# Side-chain choices for a nanobody against an ABM domain

The surface covered by this nanobody lay on an ABM domain-containing protein from Pseudomonadota. It was mostly helical, with adjoining loop and strand residues, and mixed hydrophobic side chains with polar ones. All structures and binding effects described here were computed estimates, which only experiments could confirm.

Target sequence: MVYLQITLKVTNANRAVAAGVYEKYKAPFLNTIAGAKSKELLVRNEDVQVLHGFDSEANANAYLQSELFTADVVGGLKPLLDAVPDVRIYQVA

Starting nanobody: QVQLVESGGGVVQPGRSLRLSCAASGFKLALEYMGWYRQAPGKQRELVASIDGFLSRTNYADSVKGRFTISRDNSKNTMYLQMNSLKPEDTAVYYCAKYENYSSTEPDYWGQGTQVTVSS

Computed backbone of the complex, before any changes:
């Protein structure tokens, strides 16, 4: 079990649009991406994070190469960002 | 208007180093998928190195792994290729390239190219 964390600095004006991108692609992620187990949007004042659960690191990395991520998710998020996202993968102890 | 301008090419002896620069204008390179390609005489253009600006991840052709390093300075809107331990086989025109979309298999925008010649 691993978690992929993508942390985004999104202005307050863009928070709703960013949440819309998350909602639009949540079901496609869970239904079509190999090893996808969970997807959650975490929020705080400073940033937002999409937390992805995967059965393996290999499947998490495969998602980052997928058309769903590279075309759809990145395409929707890129216009909303002022800074480079923080991308991390964690193993569950 | 997307523009890519390479510089830093030249003639060097084997074992030496060069650093190529790609100055970008008309877009911010920080979040873009960018690459360095090269074309040797009589050969097809080939990917040398790429950087996924969104994920901050790099990839290299096997022939250059451990010798070449792609990097960027987002404040200068510039991408770099540090080329160490140069070999005659590295002789080529080197191109800076930008993909329109992260799902694209081929770059959509190219620089003019800069010549690198490695010879004794």
């Amino acid at each position: 079990m691993v978690y992929l964390q993508i942390t985004l600095k999104v202005t307050n004006a863009n928070r709703a649009v960013a949440a819309g991108v998350y909602e639009k692609y949540k079901a496609p992620f869970l239904n079509t991406i190999a090893g996808a187990k969970s997807k959650e949007l975490l929020v705080r004042n400073e940033d937002v994070q999409v937390l992805h659960g995967f059965d393996s690191e290999a499947n998490a990395n495969a998602y980052l190469q997928s058309e769903l991520f590279t075309a759809d998710v990145v395409g929707g998020l890129k216009p909303l960002l002022d800074a480079v996202p923080d991308v991390r993968i964690y193993q569950v102890a | 208007q997307v523009q890519l301008v390479e510089s830093g090419g030249g003639v060097v002896q084997p074992g030496r180093s060069l650093r190529l620069s790609c100055a970008a204008s008309g877009f911010k390179l920080a979040l873009e998928y960018m690459g360095w390609y090269r074309q040797a005489p009589g050969k097809q253009r080939e990917l040398v190195a790429s950087i996924d600006g969104f994920l901050s991840r790099t990839n290299y052709a096997d022939s250059v792994k451990g010798r070449f390093t792609i990097s960027r300075d987002n404040s200068k809107n510039t991408m770099y290729l540090q080329m160490n331990s140069l070999k005659p086989e590295d002789t080529a025109v080197y191109y800076c390239a930008k993909y329109e979309n992260y799902s694209s298999t081929e770059p959509d925008y190219w620089g003019q190219g800069t010549q690198v010649t490695v010879s004794s």

Residues are numbered sequentially along each chain, without an antibody numbering scheme. Each mutant carried one substitution in a binding loop (CDR) of the incumbent, the best design up to that point. A substitution was carried forward only if its mutant outranked the incumbent.

## 1. F54Y

This substitution added a hydroxyl to Phe54 in the nanobody's CDR2. The starting design could not be placed reliably on the target, so the ring had no trustworthy contacts. Predicted binding went down, and the starting design remained the incumbent. The mutant's placement was also uncertain, leaving no firm structural explanation.

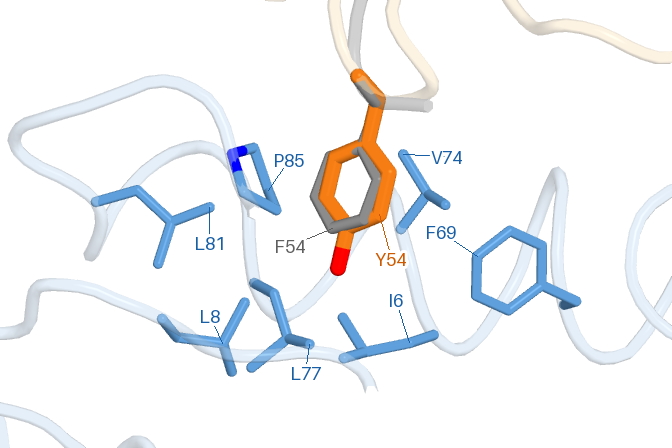
F54Y, with the old side chain in gray, the new one in orange, and target residues including Phe69, Val74, Leu77 and Leu81 in blue. Only one of the repeated predictions is pictured each time, with dashes for its possible hydrogen bonds; only those that persist from model to model count as bonds in the text.

## 2. L55I

Leu55 in CDR2, whose contacts were likewise uncertain, became its isomer isoleucine. Predicted affinity after L55I stood above that of the incumbent, and the substitution was kept.

The nanobody now adopted a well-defined pose, with Ile55 against the target's helical Leu64 and Phe69 and strand residue Val87. Isoleucine is similarly hydrophobic but branches closer to the backbone, so its shape probably suited this patch better.

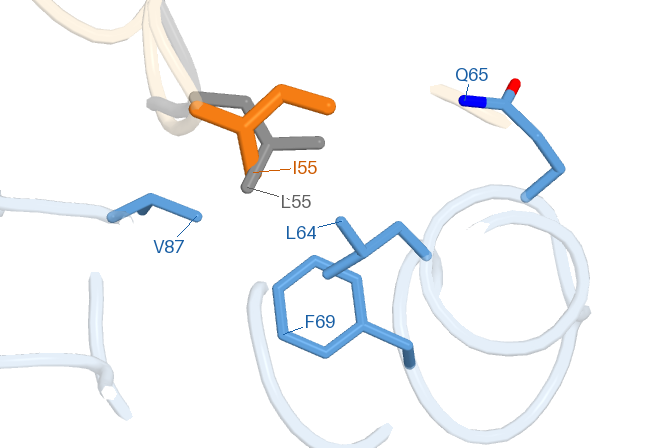
L55I beside target residues Leu64, Gln65, Phe69 and Val87.

## 3. S56T

Ser56 in CDR2, which only grazed the target's Val84, gained a methyl group as threonine. The prediction classed this mutant as strongly affinity-reducing. It had no dependable placement on the target. Branching may have crowded the loop or changed its shape, though serine's faint contact explained little.

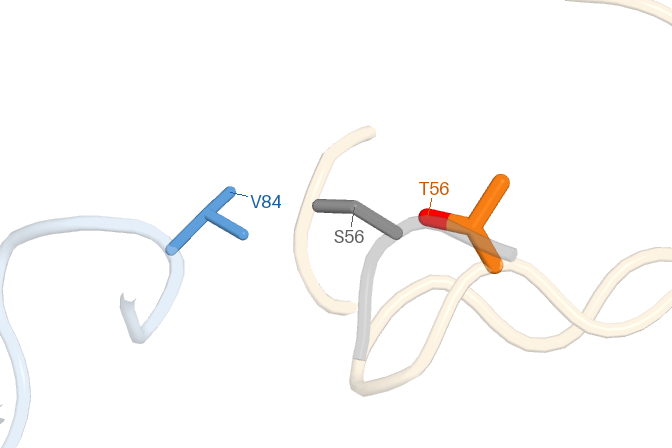
S56T near the target's Val84.

## 4. E32S

Glu32 in CDR1 formed a salt bridge with Lys78 on a target helix, and was replaced by serine. The substitution was predicted to reduce affinity greatly. The complex became ill-defined, plausibly because serine had neither the charge nor the reach to pair with the lysine.

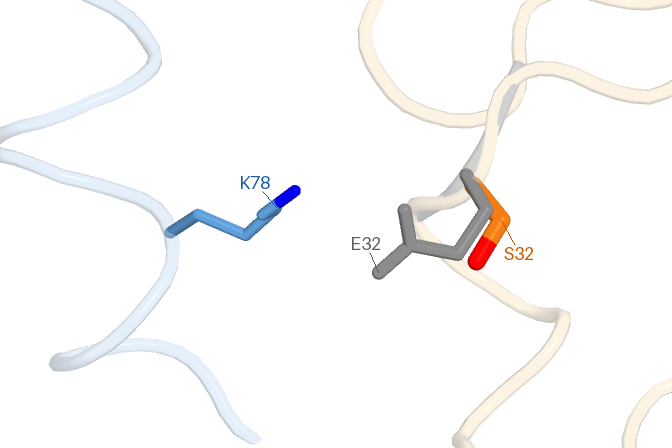
E32S laid onto the incumbent's pose, with the target's Lys78.

## 5. E32L

Leucine offered a nonpolar side chain of roughly similar bulk in place of Glu32, the partner of the target's Lys78. This variant was expected to bind far less tightly than the incumbent. No reliable pose emerged. Together with the serine mutant, it suggested that neither bulk nor a small polar group could stand in for the carboxylate.

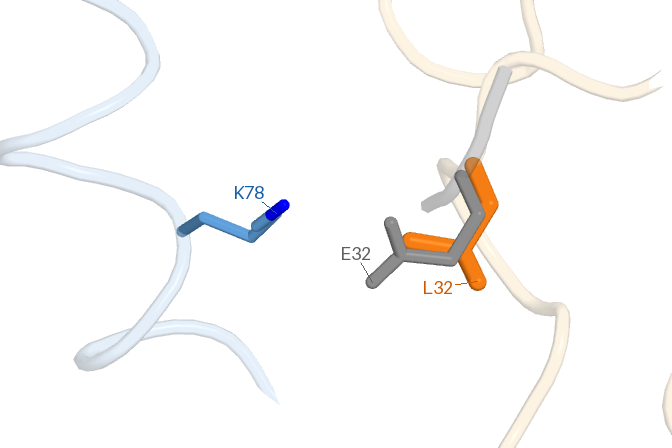
E32L superimposed on the incumbent's pose, beside the target's Lys78.

## 6. Y102W

Tyr102 in CDR3 rested against the target's helical Thr70 and Val74. Tryptophan put a larger ring system there. Computed binding went down sharply, and the nanobody's position became uncertain. The fused rings may have been too bulky for this part of the helical surface.

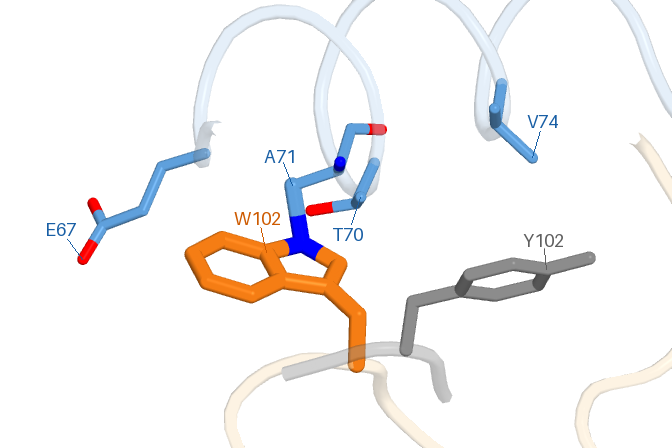
Y102W with target residues Glu67, Thr70, Ala71 and Val74.

## 7. Y102F

Phenylalanine removed the hydroxyl of Tyr102 while preserving the ring that lay against the target's Thr70 and Val74. Predicted affinity stood about level with that of the incumbent, which stayed in place.

Phe102 touched the same residues, and the nanobody's Glu32 gained close packing against the target's Lys78. The hydroxyl apparently contributed little.

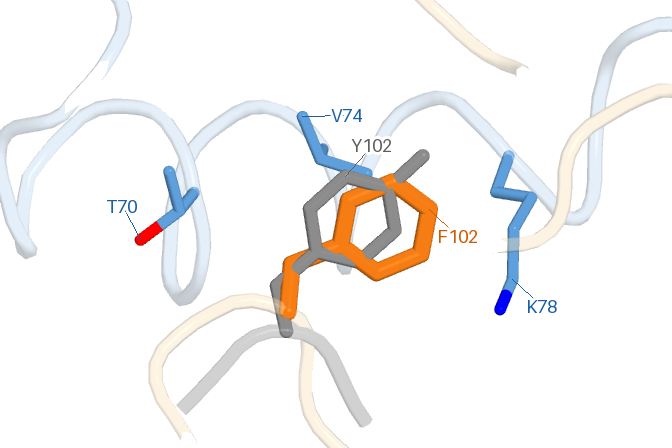
Y102F with target residues Thr70, Val74 and Lys78.

## 8. E32D

Aspartate shortened Glu32 by one methylene while retaining the negative charge that paired with the target's Lys78. The mutant was computed to be strongly affinity-reducing, and it could not be positioned with confidence. Since serine, leucine and aspartate all fared badly, this position probably needed both the charge and the length of glutamate.

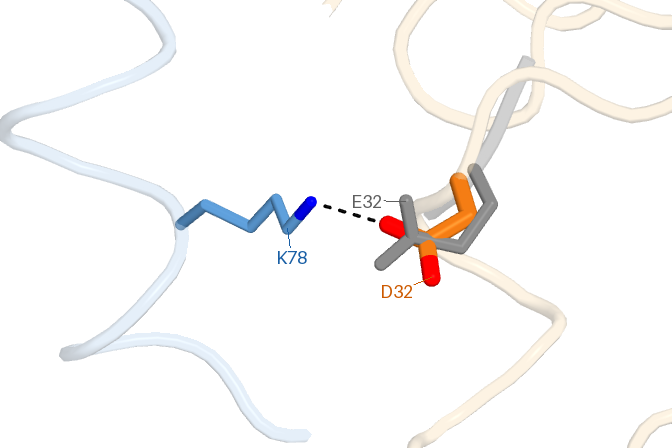
E32D beside the target's Lys78.

## 9. L31Y

Leu31 in CDR1, which lay against the target's Lys78 and Val84, became tyrosine. The substitution greatly reduced modelled affinity for the target and left no trustworthy pose. Leucine can pack against both valine and the hydrocarbon stem of lysine, and a long, flat ring may not have fitted the same space.

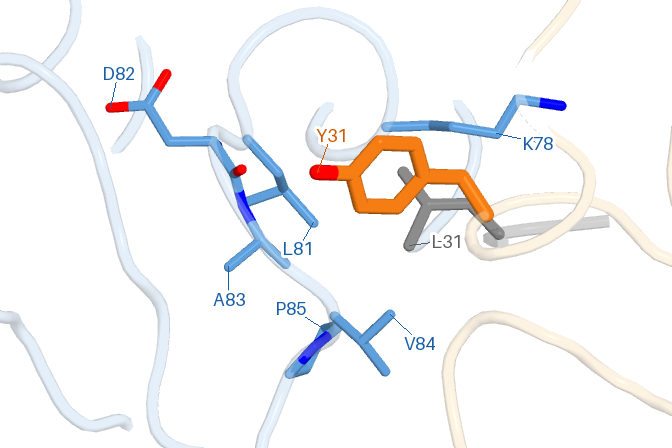
Y in place of Leu31 (L31Y), with target residues including Lys78, Leu81, Val84 and Pro85.

## 10. F54W

In the incumbent, Phe54 of CDR2 sat among the target's Phe69, Val74, Leu77, Leu81 and Pro85, a hydrophobic cluster of helix and loop residues. The tryptophan variant was expected to bind far less tightly.

Its binding geometry was unresolved. The cluster probably had little room for a larger or more polar ring, a reading consistent with the less certain tyrosine result in the starting design.

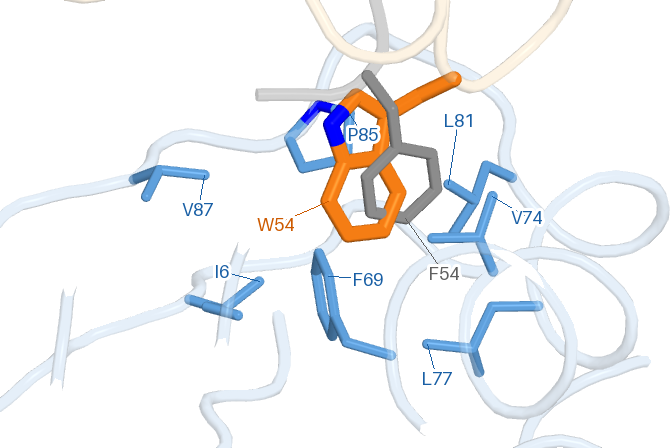
F54W among target residues including Phe69, Val74, Leu77, Leu81 and Pro85.

## 11. G53Q

Gly53 in CDR2, in marginal contact with the target's Val84, was changed to glutamine. Predicted binding fell steeply, and the pose was no longer dependable. Glycine fits tight spaces and allows backbone angles that other residues disfavor. Either property could have mattered immediately beside the nanobody's Phe54.

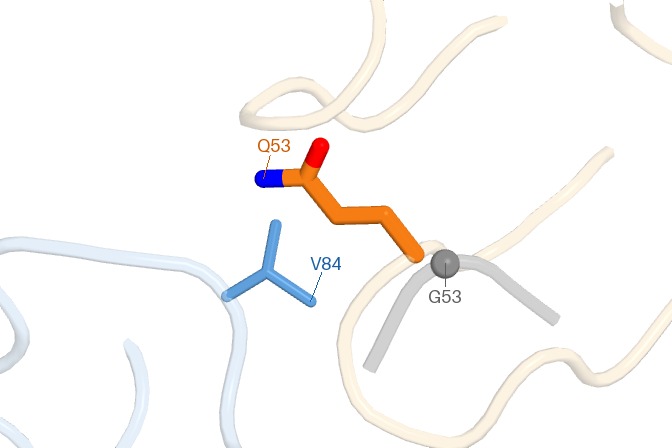
G53Q near the target's Val84.

## 12. L31V

Valine shortened the nanobody's Leu31, which contacted the target's Lys78 and Val84. Computed affinity after L31V stood far below that of the incumbent, with no clear placement on the target. Valine may have fallen short where tyrosine was too large, suggesting that leucine's size and shape both mattered.

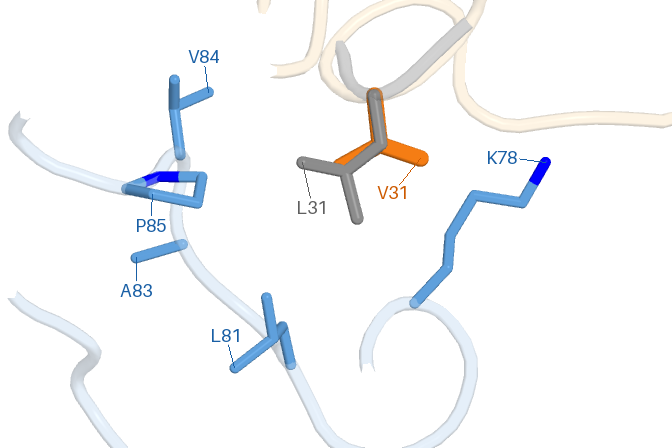
L31V laid onto the incumbent's pose, with target residues including Lys78, Leu81 and Val84.

## 13. Y102N

Asparagine put a small polar amide in place of the CDR3 Tyr102 ring, which lay on the target's Thr70 and Val74. The prediction classed this mutant as strongly affinity-enhancing, and it became the incumbent, carrying L55I and Y102N.

Asn102 kept the Val74 contact and formed a hydrogen bond to the target's Lys78. Elsewhere, the nanobody's Ser103 picked up Thr70, its Leu31 reached Leu81, and its Glu32 packed against Lys78. The gain likely reflected the hydrogen bond together with closer seating of the loops.

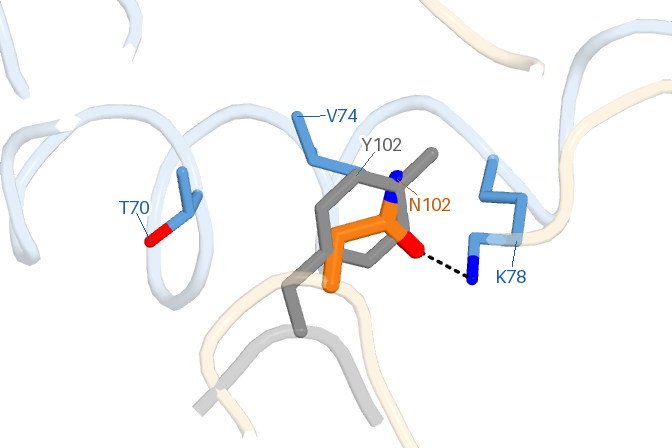
Y102N with target residues Thr70, Val74 and Lys78.

## 14. N102D

Asn102, which touched the target's Val74 and hydrogen-bonded to Lys78, became aspartate, similar in shape but negatively charged. The substitution was predicted to reduce affinity greatly.

Asp102 formed a salt bridge with Lys78 and contacted Thr70 instead of Val74, while the nanobody's Ser103 lost Thr70 and Ala71. The new charge pair apparently could not repay the lost packing and the cost of stripping water from a carboxylate, especially with Glu32 already engaging that lysine.

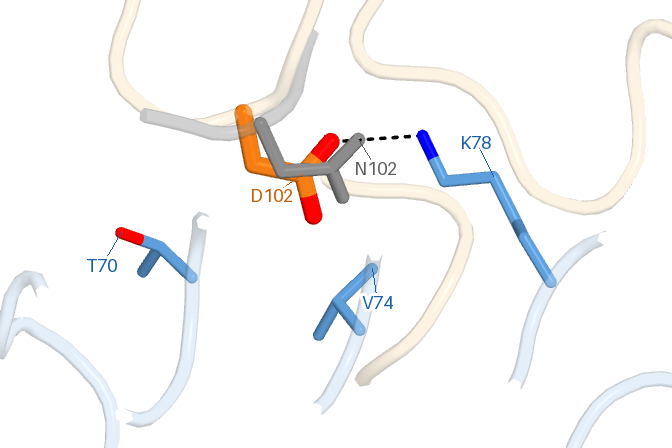
N102D with target residues Thr70, Val74 and Lys78.

## 15. D52N

Asp52 in CDR2 made no consistent contact with the target, and asparagine removed its charge. This variant was expected to bind less tightly than the incumbent. Asn52 had no lasting contact either, so the interface did not explain the loss. An effect on loop conformation was one possibility.

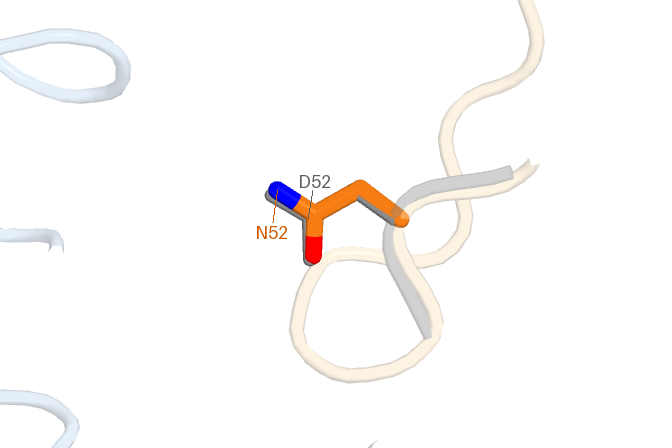
D52N, with no target residue close enough to be drawn.

## 16. Y33L

Tyr33 in CDR1 also lacked a regular partner on the target, and was replaced by leucine. Predicted binding went up, and Y33L joined L55I and Y102N in the incumbent.

Leu33 did not steadily touch the target, so direct contacts could not account for the gain. It may have helped the neighboring Leu31 and Glu32 settle into position.

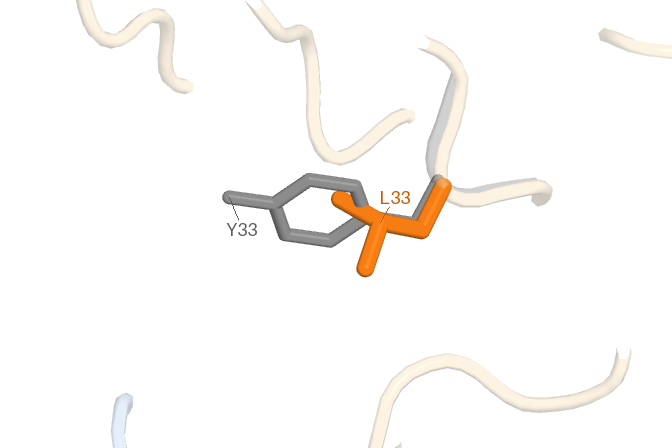
Y33L, with no target residue near enough to appear.

## 17. N102L

Leucine replaced Asn102, putting a hydrocarbon where an amide had met the target's Val74 and Lys78. Modelled affinity stood far below that of the incumbent.

Leu102 lay against Thr70 and Val74 but could not hydrogen-bond to Lys78, and the nanobody's Ser103 again lost Thr70 and Ala71. Across the residues tried at position 102, a compact, neutral, polar group seemed best able to engage the lysine while leaving Ser103 seated.

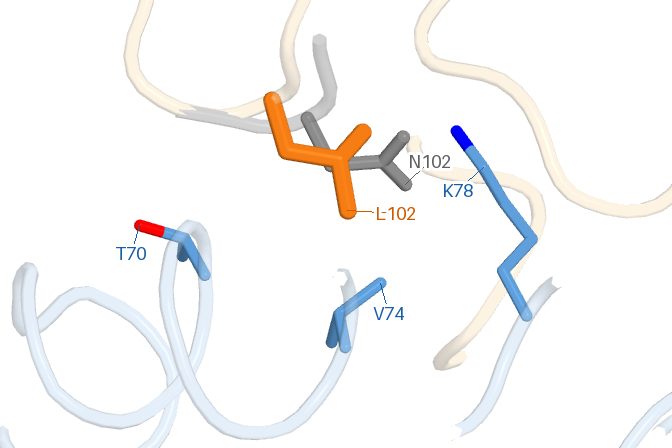
N102L with target residues Thr70, Val74 and Lys78.

## 18. R57Y

Arg57 in CDR2, hydrogen-bonded to Asn61 on a target helix, became tyrosine. The mutant was computed to be strongly affinity-reducing. The hydrogen bond disappeared, and Tyr57 merely brushed the target's Gln65. A rigid ring probably could not reproduce the reach of arginine's long, flexible side chain.

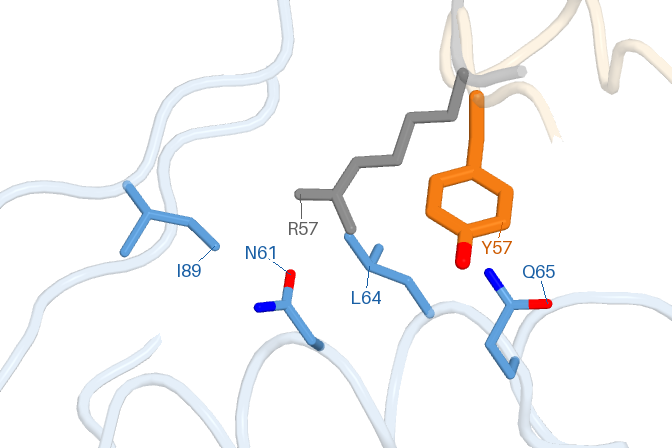
R57Y with target residues Asn61, Leu64, Gln65 and Ile89.

## 19. S103R

Ser103 in CDR3 sat against the target's Thr70 and Ala71, and was exchanged for a long, positively charged arginine. The substitution greatly reduced predicted affinity.

Arg103 retained the Ala71 contact and formed a salt bridge with the target's Glu67. However, the nanobody's Asn102 shifted to Thr70, losing Val74 and its hydrogen bond to Lys78, and Glu32 lost its packing against that lysine. The new salt bridge seemingly cost a more valuable network.

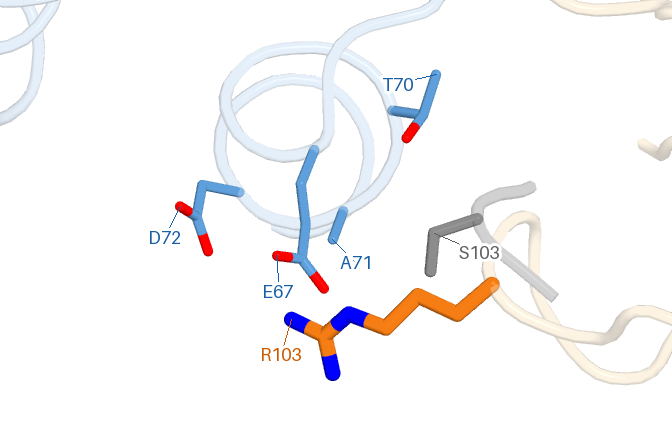
S103R with target residues Glu67, Thr70, Ala71 and Asp72.

## The final design and what the target favors

The best design combined Y33L, L55I and Y102N. It had a confidently modelled interface and was predicted to bind far better than the starting nanobody.

Final sequence: QVQLVESGGGVVQPGRSLRLSCAASGFKLALELMGWYRQAPGKQRELVASIDGFISRTNYADSVKGRFTISRDNSKNTMYLQMNSLKPEDTAVYYCAKYENNSSTEPDYWGQGTQVTVSS

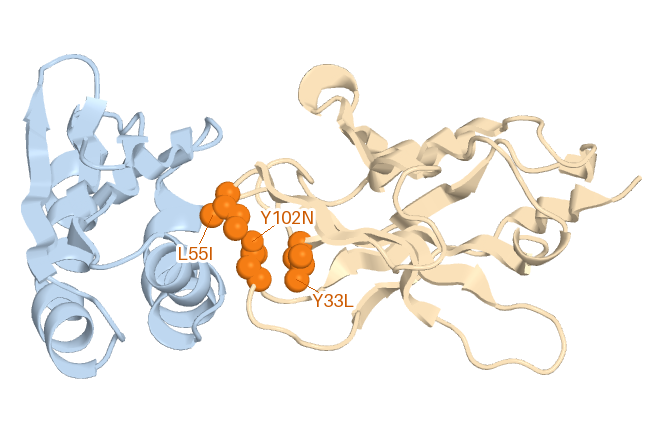
The final complex, with the target in pale blue, the nanobody in pale orange, and side chains that differ from the start as orange spheres.

The predictions favored closely fitted hydrophobic side chains in CDR2: Phe54 in the target's cluster of Phe69, Val74, Leu77, Leu81 and Pro85, and Ile55 against Leu64, Phe69 and Val87. Nearby, they preferred a long hydrogen-bond donor, Arg57, reaching the target's Asn61.

Around the target's Lys78, they favored a medium-sized aliphatic residue at nanobody position 31, glutamate's charge and reach at 32, and asparagine's neutral amide at 102. Small residues suited positions 53, 56 and 103. Leucine at 33 and aspartate at 52 were also preferred, for reasons the contacts did not reveal.

The predictions argued against enlarging the ring at 54, shortening the side chains at 31 or 32, or adding bulk at the small positions. They also disfavored new salt bridges that came at the expense of existing packing and hydrogen bonds.